# A helical minibinder against a ferredoxin family protein

A single phenylalanine offers the only aromatic side chain at the site studied here, on a ferredoxin family protein. The rest of the site is largely aliphatic or acidic. The binder facing it is a helical miniprotein of 79 residues.

Target sequence: MAKINKKFKLFIDEELCKGCNICVELCNLHVFDISPKINNKGYYIPVPERIEDCNGCQICELSCPELSLILEEIRL

Starting binder sequence: SPEAKRLRKRKIRKLANGGMREAISKMRNNFDDMIDNAKSDGERADLKKKKKKALKNAKAAEKTVKKEKPKIDAEESSG

Co-folded model of the target and the binder:
């Protein structure tokens, strides 16, 4: 597997996340874990623990009904 | 966080300005590539199920874009 010189960062608007875990379910590279962190409304927030494995497909971003996930490419 | 809120508004504007169809097409192609490369009938069936769920949720996200865009524009037009 060739490593590309691209890095990604995920920003999560925790106040809008409703803990549906669609992003966790749909990520084929298994970037996310469910964290013990709870937002102000009592929902468990996904964590991008393996963001280094992200390939930038944007499936999680577009599959979030609240659009609370934002994927940004970081250039070196 | 304030940065997440700012980036979300920027993303919504890009999607509202014609980016949504391009994004959905790219997502569909990504799933089709994964399905073509699946190593088992079980993996292929799982990916097809994920593809359907992703496309359904993208329609929900598109509705959110259409609802949020006017609100974002109204906030910036505070005069």
């Amino acid at each position: 597997m060739a490593k590309i010189n691209k890095k990604f960062k995920l920003f999560i608007d925790e106040e809008l996340c409703k803990g549906c875990n669609i992003c966790v379910e749909l990520c084929n590279l298994h970037v996310f874990d469910i964290s013990p962190k709870i937002n102000n409304k009592g929902y468990y927030i996904p964590v991008p623990e393996r963001i280094e494995d992200c390939n930038g497909c944007q499936i999680c971003e577009l599959s979030c009904p609240e659009l609370s996930l934002i994927l940004e490419e970081i250039r070196l | 966080s304030p940065e997440a809120k700012r980036l979300r508004k920027r993303k919504i504007r890009k999607l509202a300005n014609g980016g949504m169809r391009e994004a959905i097409s790219k997502m569909r192609n990504n799933f089709d590539d994964m399905i073509d490369n699946a190593k088992s009938d079980g993996e292929r069936a799982d990916l097809k199920k994920k593809k359907k769920k992703a496309l359904k949720n993208a329609k929900a996200a598109e509705k959110t874009v259409k609802k949020e865009k006017p609100k974002i524009d109204a906030e910036e037009s505070s005069g």

Every complex described is a computed model, and every binding outcome is a prediction rather than a measurement. Each candidate is made from the baseline, the best design so far, and compared with it.

At the start, the binder's first helix runs past target Phe11 and pairs its basic side chains with nearby acids. The second helix covers target Ile59 and Leu62, while the third reaches from target Leu26 to Pro65 and Leu67.

## 1. Candidate E3T, A4V, K26Y

In the binder's first helix, Glu3 rests on target Phe11 and Ala4 on target Asp13. Lys26, in its second helix, has no lasting contact. With all three replaced, the candidate is a better predicted binder and becomes the baseline.

Thr3 stays on target Phe11, and Val4 reaches both that ring and Asp13. Tyr26 lies against target Cys57 and Gln58 and hydrogen-bonds to the Gly56 backbone. Burying more surface probably helps, though no single edit can take the credit.

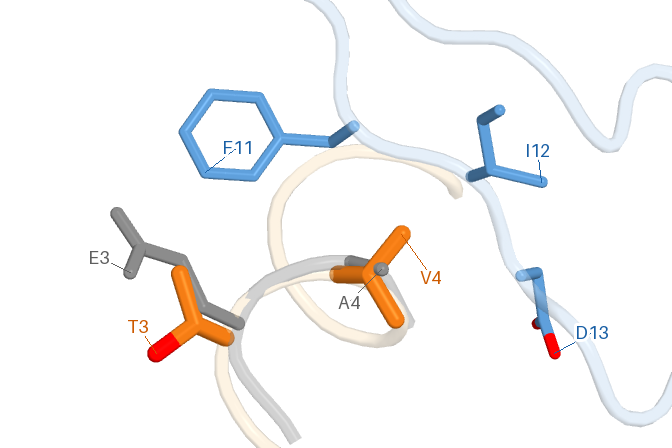
A4V and E3T beside target Phe11, Ile12 and Asp13, with old side chains gray, new ones orange and target residues blue. Throughout, dashed lines are the polar contacts of just the one model drawn; some don't hold up in repeat predictions, and the text doesn't count them.

## 2. Candidate Y26L

Leucine replaces binder Tyr26, which touches the target from Gly56 to Gln58. Computed binding holds about level, and the baseline keeps its tyrosine.

Leu26 finds no regular partner, so the tyrosine's ring and hydrogen bond appear dispensable in this setting.

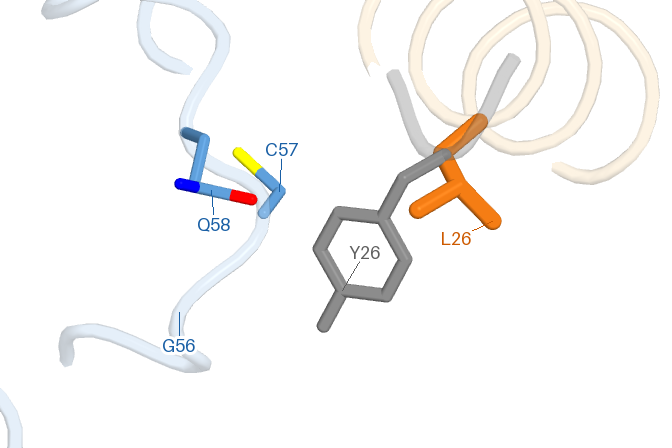
Y26L beside target Gly56, Cys57 and Gln58.

## 3. Candidate T3I, I12Q

Both edits fall in the binder's first helix, where Thr3 meets target Phe11 and Ile12 grazes target Leu67. The pair is predicted to weaken binding greatly and is discarded.

Ile3 loses the contact with target Phe11, while Gln12 still only skims Leu67. Contacts also lapse elsewhere in all three helices. The binder may sit differently as a whole, but the two edits' effects cannot be separated.

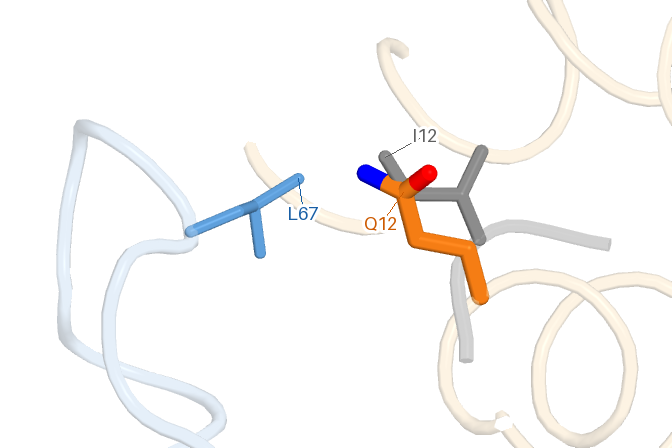
I12Q beside target Leu67.

## 4. Candidate I24L

Binder Ile24, in the second helix, only brushes target Leu62. Exchanging it for its isomer leaves predicted binding about the same, and the baseline stands.

Leu24 has no persistent target contact, which suggests that this position lies at the margin of the interface.

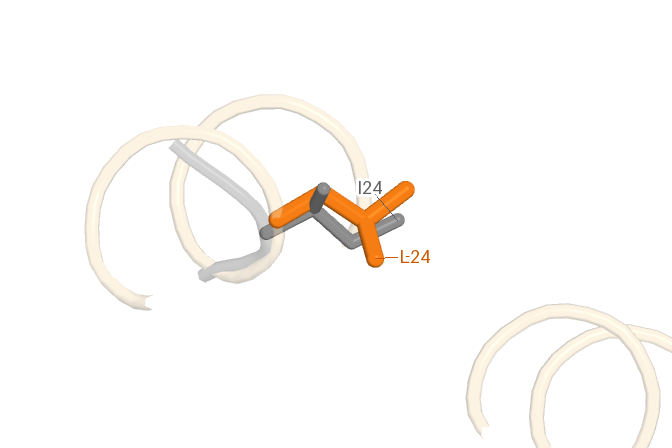
I24L, with no target residue near enough to be drawn.

## 5. Candidate R8Y, L15M, A54W

Binder Arg8 lies against target Leu16 and Ile70 and hydrogen-bonds to the backbone of Glu66 and Leu67. Binder Leu15, also in the first helix, grazes target Leu62, and Ala54 in the third skims target Leu26, Ile59 and Ser63. Computed binding goes down sharply, and the edits are dropped.

The binder cannot be placed reliably, so its new contacts are unknown. Tyrosine lacks arginine's array of hydrogen-bond donors, and tryptophan may not fit where alanine does, but both explanations are conjecture.

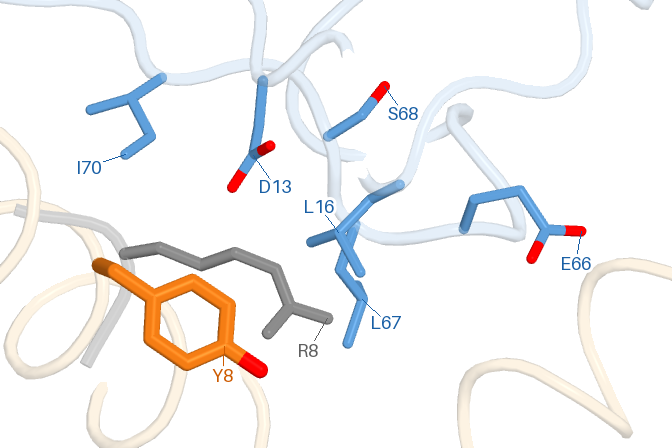
R8Y with target residues including Leu16, Glu66, Leu67 and Ile70.

## 6. Candidate V4K, A54P, A60I

Binder Val4 touches target Phe11 and Asp13. In the third helix, Ala54 lightly meets target Leu26, Ile59 and Ser63, and Ala60 sits on target Pro65. This candidate is a far poorer predicted binder and is set aside.

Lys4 keeps target Phe11 and hydrogen-bonds to the Ile12 backbone, Pro54 rests on target Leu26, and Ile60 stays on target Pro65. Binder Lys50 and Lys53, however, lose packing contacts. Proline has no amide hydrogen to donate and may distort the third helix, although the other edits could contribute.

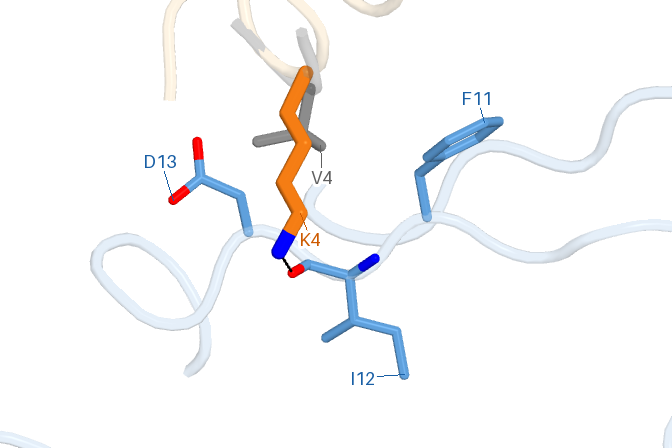
V4K beside target Phe11, Ile12 and Asp13.

## 7. Candidate R13K, A61L

Binder Arg13, in the first helix, has no stable target contact, while Ala61 in the third touches target Leu67. Together the edits are predicted to strengthen binding, and both enter the baseline.

Leu61 spans target Leu62 and Leu67. Binder Arg8, Lys11 and Ile12 also settle against Leu67, as binder Thr64 leaves it. Because Lys13 remains uninvolved, a better-filled hydrophobic cluster is the likelier explanation, though A61L is not tested alone.

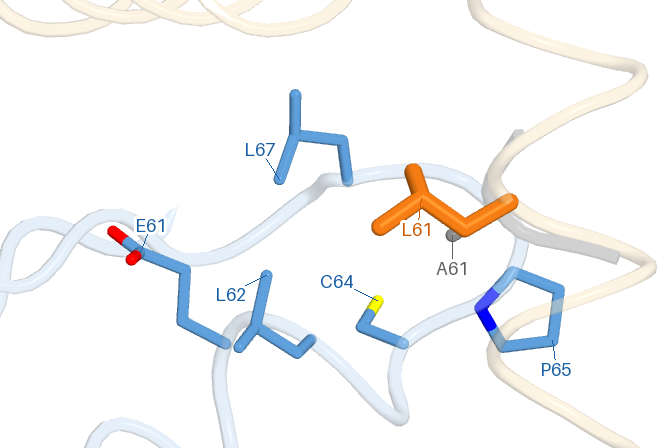
A61L with target residues including Leu62, Pro65 and Leu67.

## 8. Candidate T3W, V4W, R10A

Binder Thr3 and Val4 both contact target Phe11, and binder Arg10 forms a salt bridge with target Glu72. Computed binding hardly moves, so the baseline is retained.

Trp3 spreads across target Lys9, Phe11, Ile70 and Glu72, and Trp4 touches Phe11. The salt bridges from binder positions 5 and 10 disappear. Added packing may offset lost charge pairs, or neither may matter much.

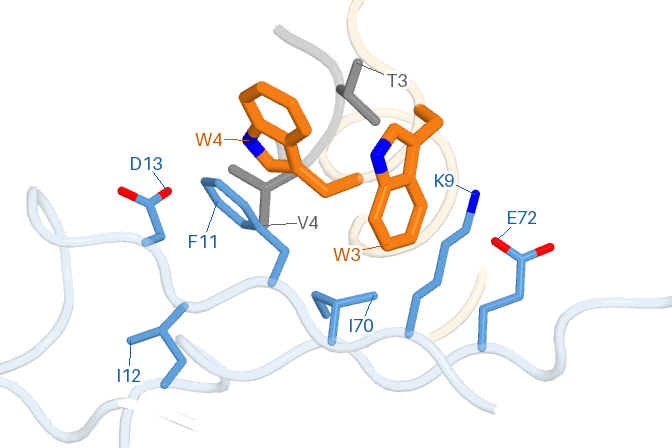
T3W and V4W with target residues including Lys9, Phe11, Ile70 and Glu72.

## 9. Candidate M27L

Binder Met27 extends from the second helix onto target Ile59 and Leu62. With leucine there, computed binding goes up, and the edit is carried forward.

Leu27 keeps the same partners. Binder Tyr26 gains a hydrogen bond to the target Cys57 backbone and binder Asn57 reaches target Pro65, while contacts with target Gln58 and Asn28 fade. A shorter, branched, less flexible side chain plausibly fits this hydrophobic patch more snugly.

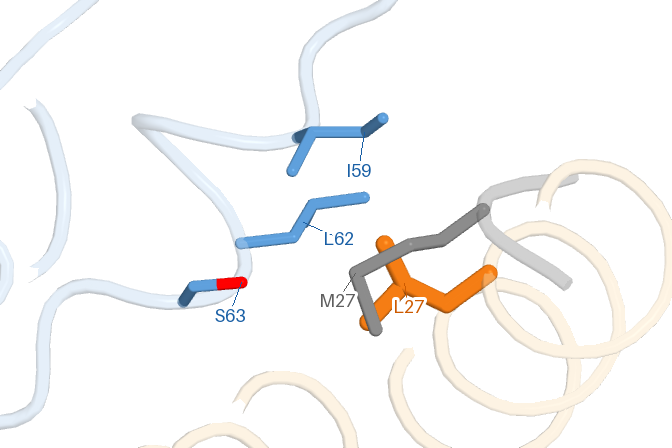
M27L beside target Ile59, Leu62 and Ser63.

## 10. Candidate Y26K, L27M

Two binder positions return to their starting residues: Tyr26, which touches target Cys57 and Leu62, and Leu27, which covers target Ile59 and Leu62. The result is a poorer predicted binder, and the baseline stays.

Lys26 merely grazes target Gln58, Met27 keeps the leucine's partners, and binder Asn57 and Ala60 leave target Pro65. Undoing M27L could explain the decline by itself, so the lysine's share is uncertain.

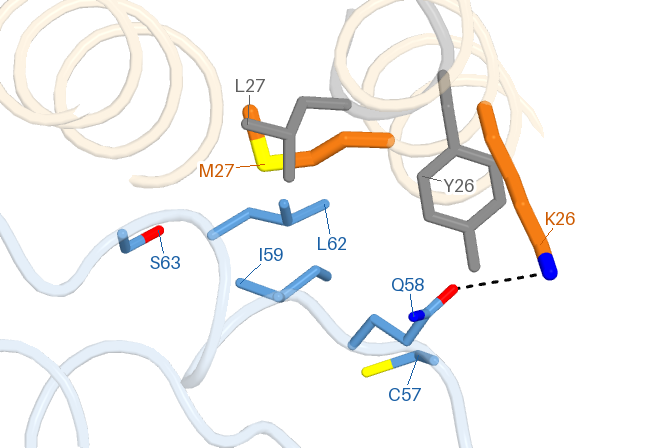
Y26K and L27M with target residues including Cys57, Gln58, Ile59 and Leu62.

## 11. Candidate A23L

Binder Ala23, in the second helix, sets its methyl group against target Leu62. Enlarging it to leucine is predicted to weaken binding severely, and the edit is rejected.

Leu23 still touches Leu62 and no contact is lost, so the contacts alone do not explain the drop. The helix probably passes too close to the target here to accommodate the extra bulk.

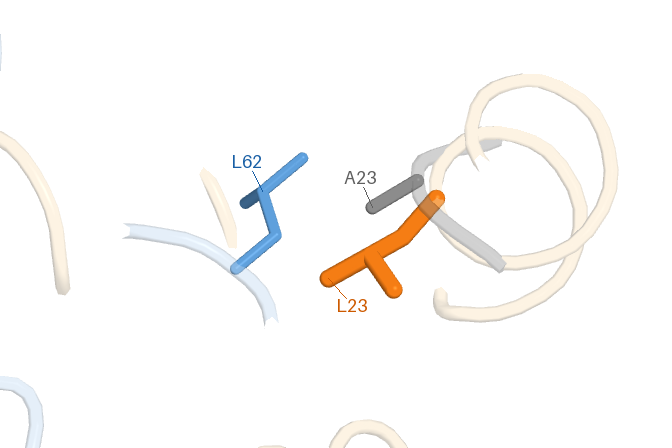
A23L beside target Leu62.

## 12. Candidate V4A, K5A

Binder Val4 rests on target Phe11 and Asp13, and binder Lys5 forms salt bridges with target Asp13 and Glu15. Trimming both gives a comparable predicted binder, which is not adopted.

Ala4 keeps both of the valine's partners, whereas Ala5 only brushes Asp13. The lost salt bridges seem to contribute little, perhaps because water competes for these charges.

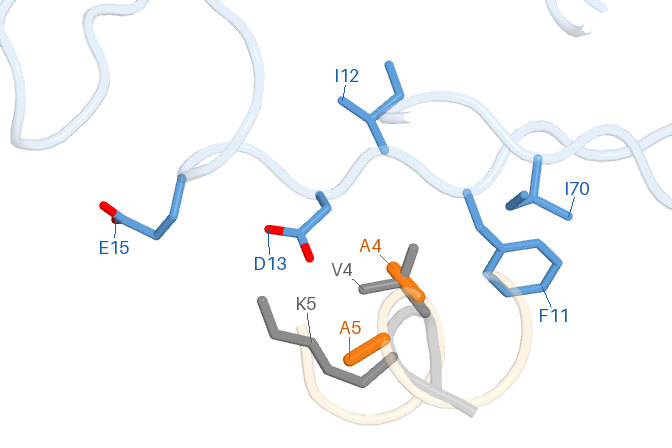
V4A and K5A with target residues including Phe11, Asp13 and Glu15.

## 13. Candidate N57I

Binder Asn57, in the third helix, nestles among target Ile22, Ser63 and Pro65. Computed binding goes down with isoleucine, so asparagine remains.

Ile57 touches the same residues, but binder Ala60 loses its packing against target Pro65, and binder Thr64 its hydrogen bond to that residue's backbone. The β-branched side chain may nudge the helix away from this loop, a cost that new contacts along the second helix apparently do not repay.

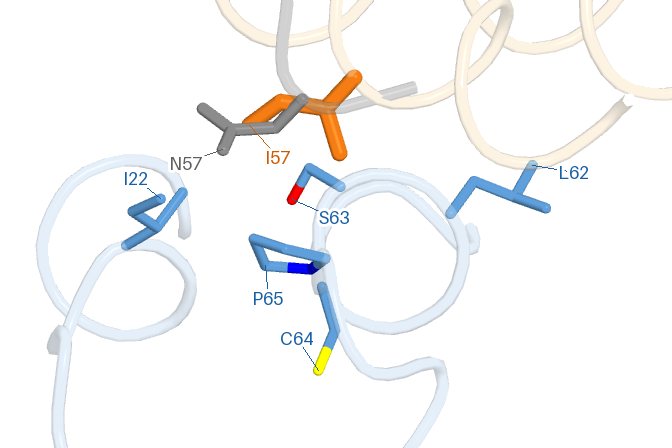
N57I with target residues including Ile22, Ser63 and Pro65.

## 14. Candidate L47K, L61M

In the binder's third helix, Leu47 has no regular target partner and Leu61 bridges target Leu62 and Leu67. Predicted binding is essentially unchanged, and neither edit is kept.

Lys47 hydrogen-bonds to target Asn28. Met61 holds both target leucines and adds Pro65, while binder Ile12 slips off Leu67. Methionine seems a workable hydrophobic substitute here.

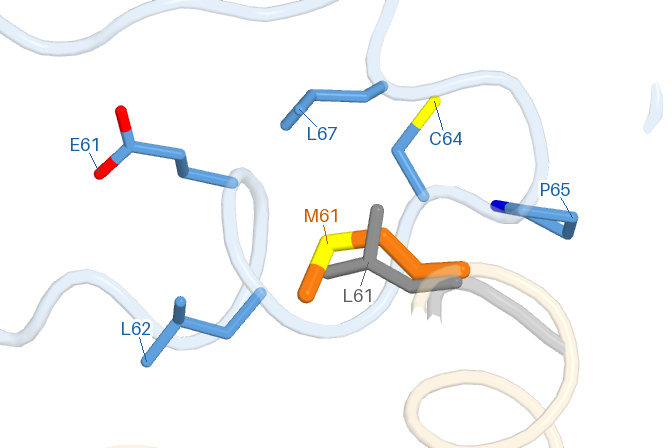
L61M with target residues including Leu62, Pro65 and Leu67.

## 15. Candidate I12T

Binder Ile12 leans on target Leu67 from the first helix. Threonine makes little difference to computed binding, and the baseline is unaltered.

Thr12 makes only glancing contact with Leu67, so this packing looks optional. Polarity alone at position 12 is therefore unlikely to explain the third candidate's decline.

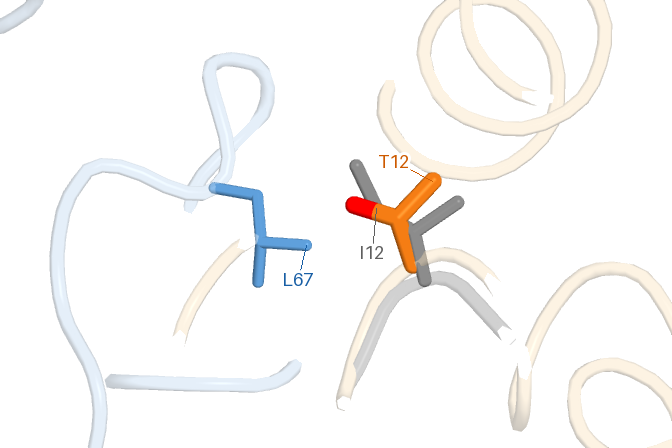
I12T beside target Leu67.

## 16. Candidate K5Y, K53Q, T64S

Binder Lys5 pairs with target Asp13 and Glu15. In the third helix, Lys53 forms a salt bridge with target Glu25, and Thr64 hydrogen-bonds to the target Pro65 backbone. The three edits are predicted to weaken binding and are left behind.

Tyr5 has no lasting contact, and Gln53 trades target Glu25 for Ile22. Ser64 keeps the hydrogen bond, but binder Ala60 leaves Pro65. Since the twelfth candidate tolerates losing Lys5, the broken Glu25 bridge is a plausible cause, though it is not isolated.

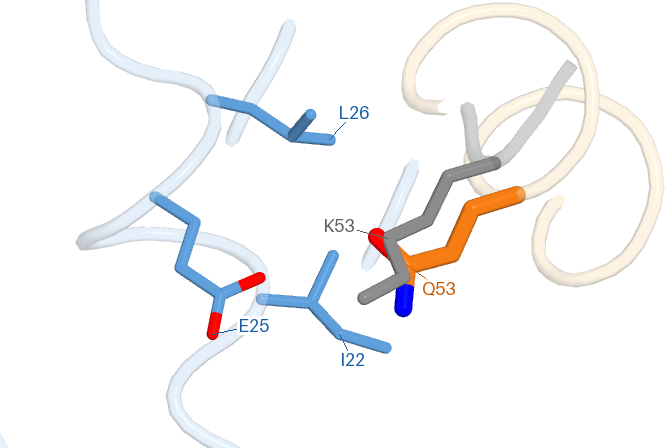
K53Q beside target Ile22, Glu25 and Leu26.

## 17. Candidate L47V

Valine replaces binder Leu47, a third-helix residue without a consistent target contact. The candidate is about as good a predicted binder as the baseline, which stays in place.

Val47 does not engage the target either, which probably accounts for the indifference.

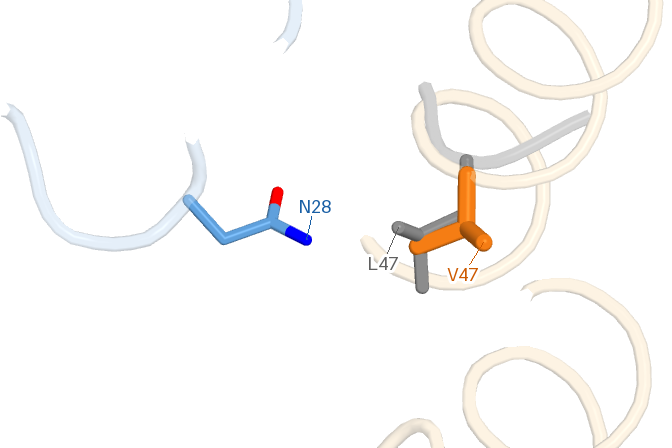
L47V beside target Asn28.

## The resulting design and what the target wants

The best design overall is the ninth candidate, a far better predicted binder than the start. It carries E3T, A4V, R13K, K26Y, M27L and A61L.

Final binder sequence: SPTVKRLRKRKIKKLANGGMREAISYLRNNFDDMIDNAKSDGERADLKKKKKKALKNAKALEKTVKKEKPKIDAEESSG

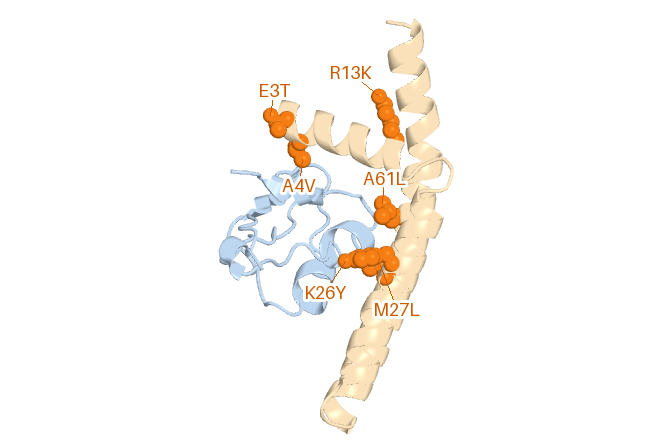
The whole final complex, with the target pale blue, the binder pale orange and side chains that differ from the start as orange spheres.

The predictions favor closely fitted hydrophobic cover over target Ile59, Leu62 and Leu67. On the binder, that means a small alanine at 23, leucine rather than methionine at 27, and probably leucine or methionine at 61. Asparagine is preferred to isoleucine at 57, where it joins binder Ala60 and Thr64 around target Pro65.

The favored models also keep binder Arg8 bonded to the backbone of target Glu66 and Leu67, binder Lys53 paired with target Glu25, and the first helix against target Phe11, although the evidence comes from combined edits. Binder positions 12, 24 and 47 tolerate modest substitutions, position 26 accepts tyrosine or leucine, and the Lys5 salt bridges appear optional.

The predictions argue most clearly against extra bulk at binder position 23, and more tentatively against proline or tryptophan at 54 and the loss of Arg8. On this target, they reward a good fit at the hydrophobic center more than added contacts at the edge.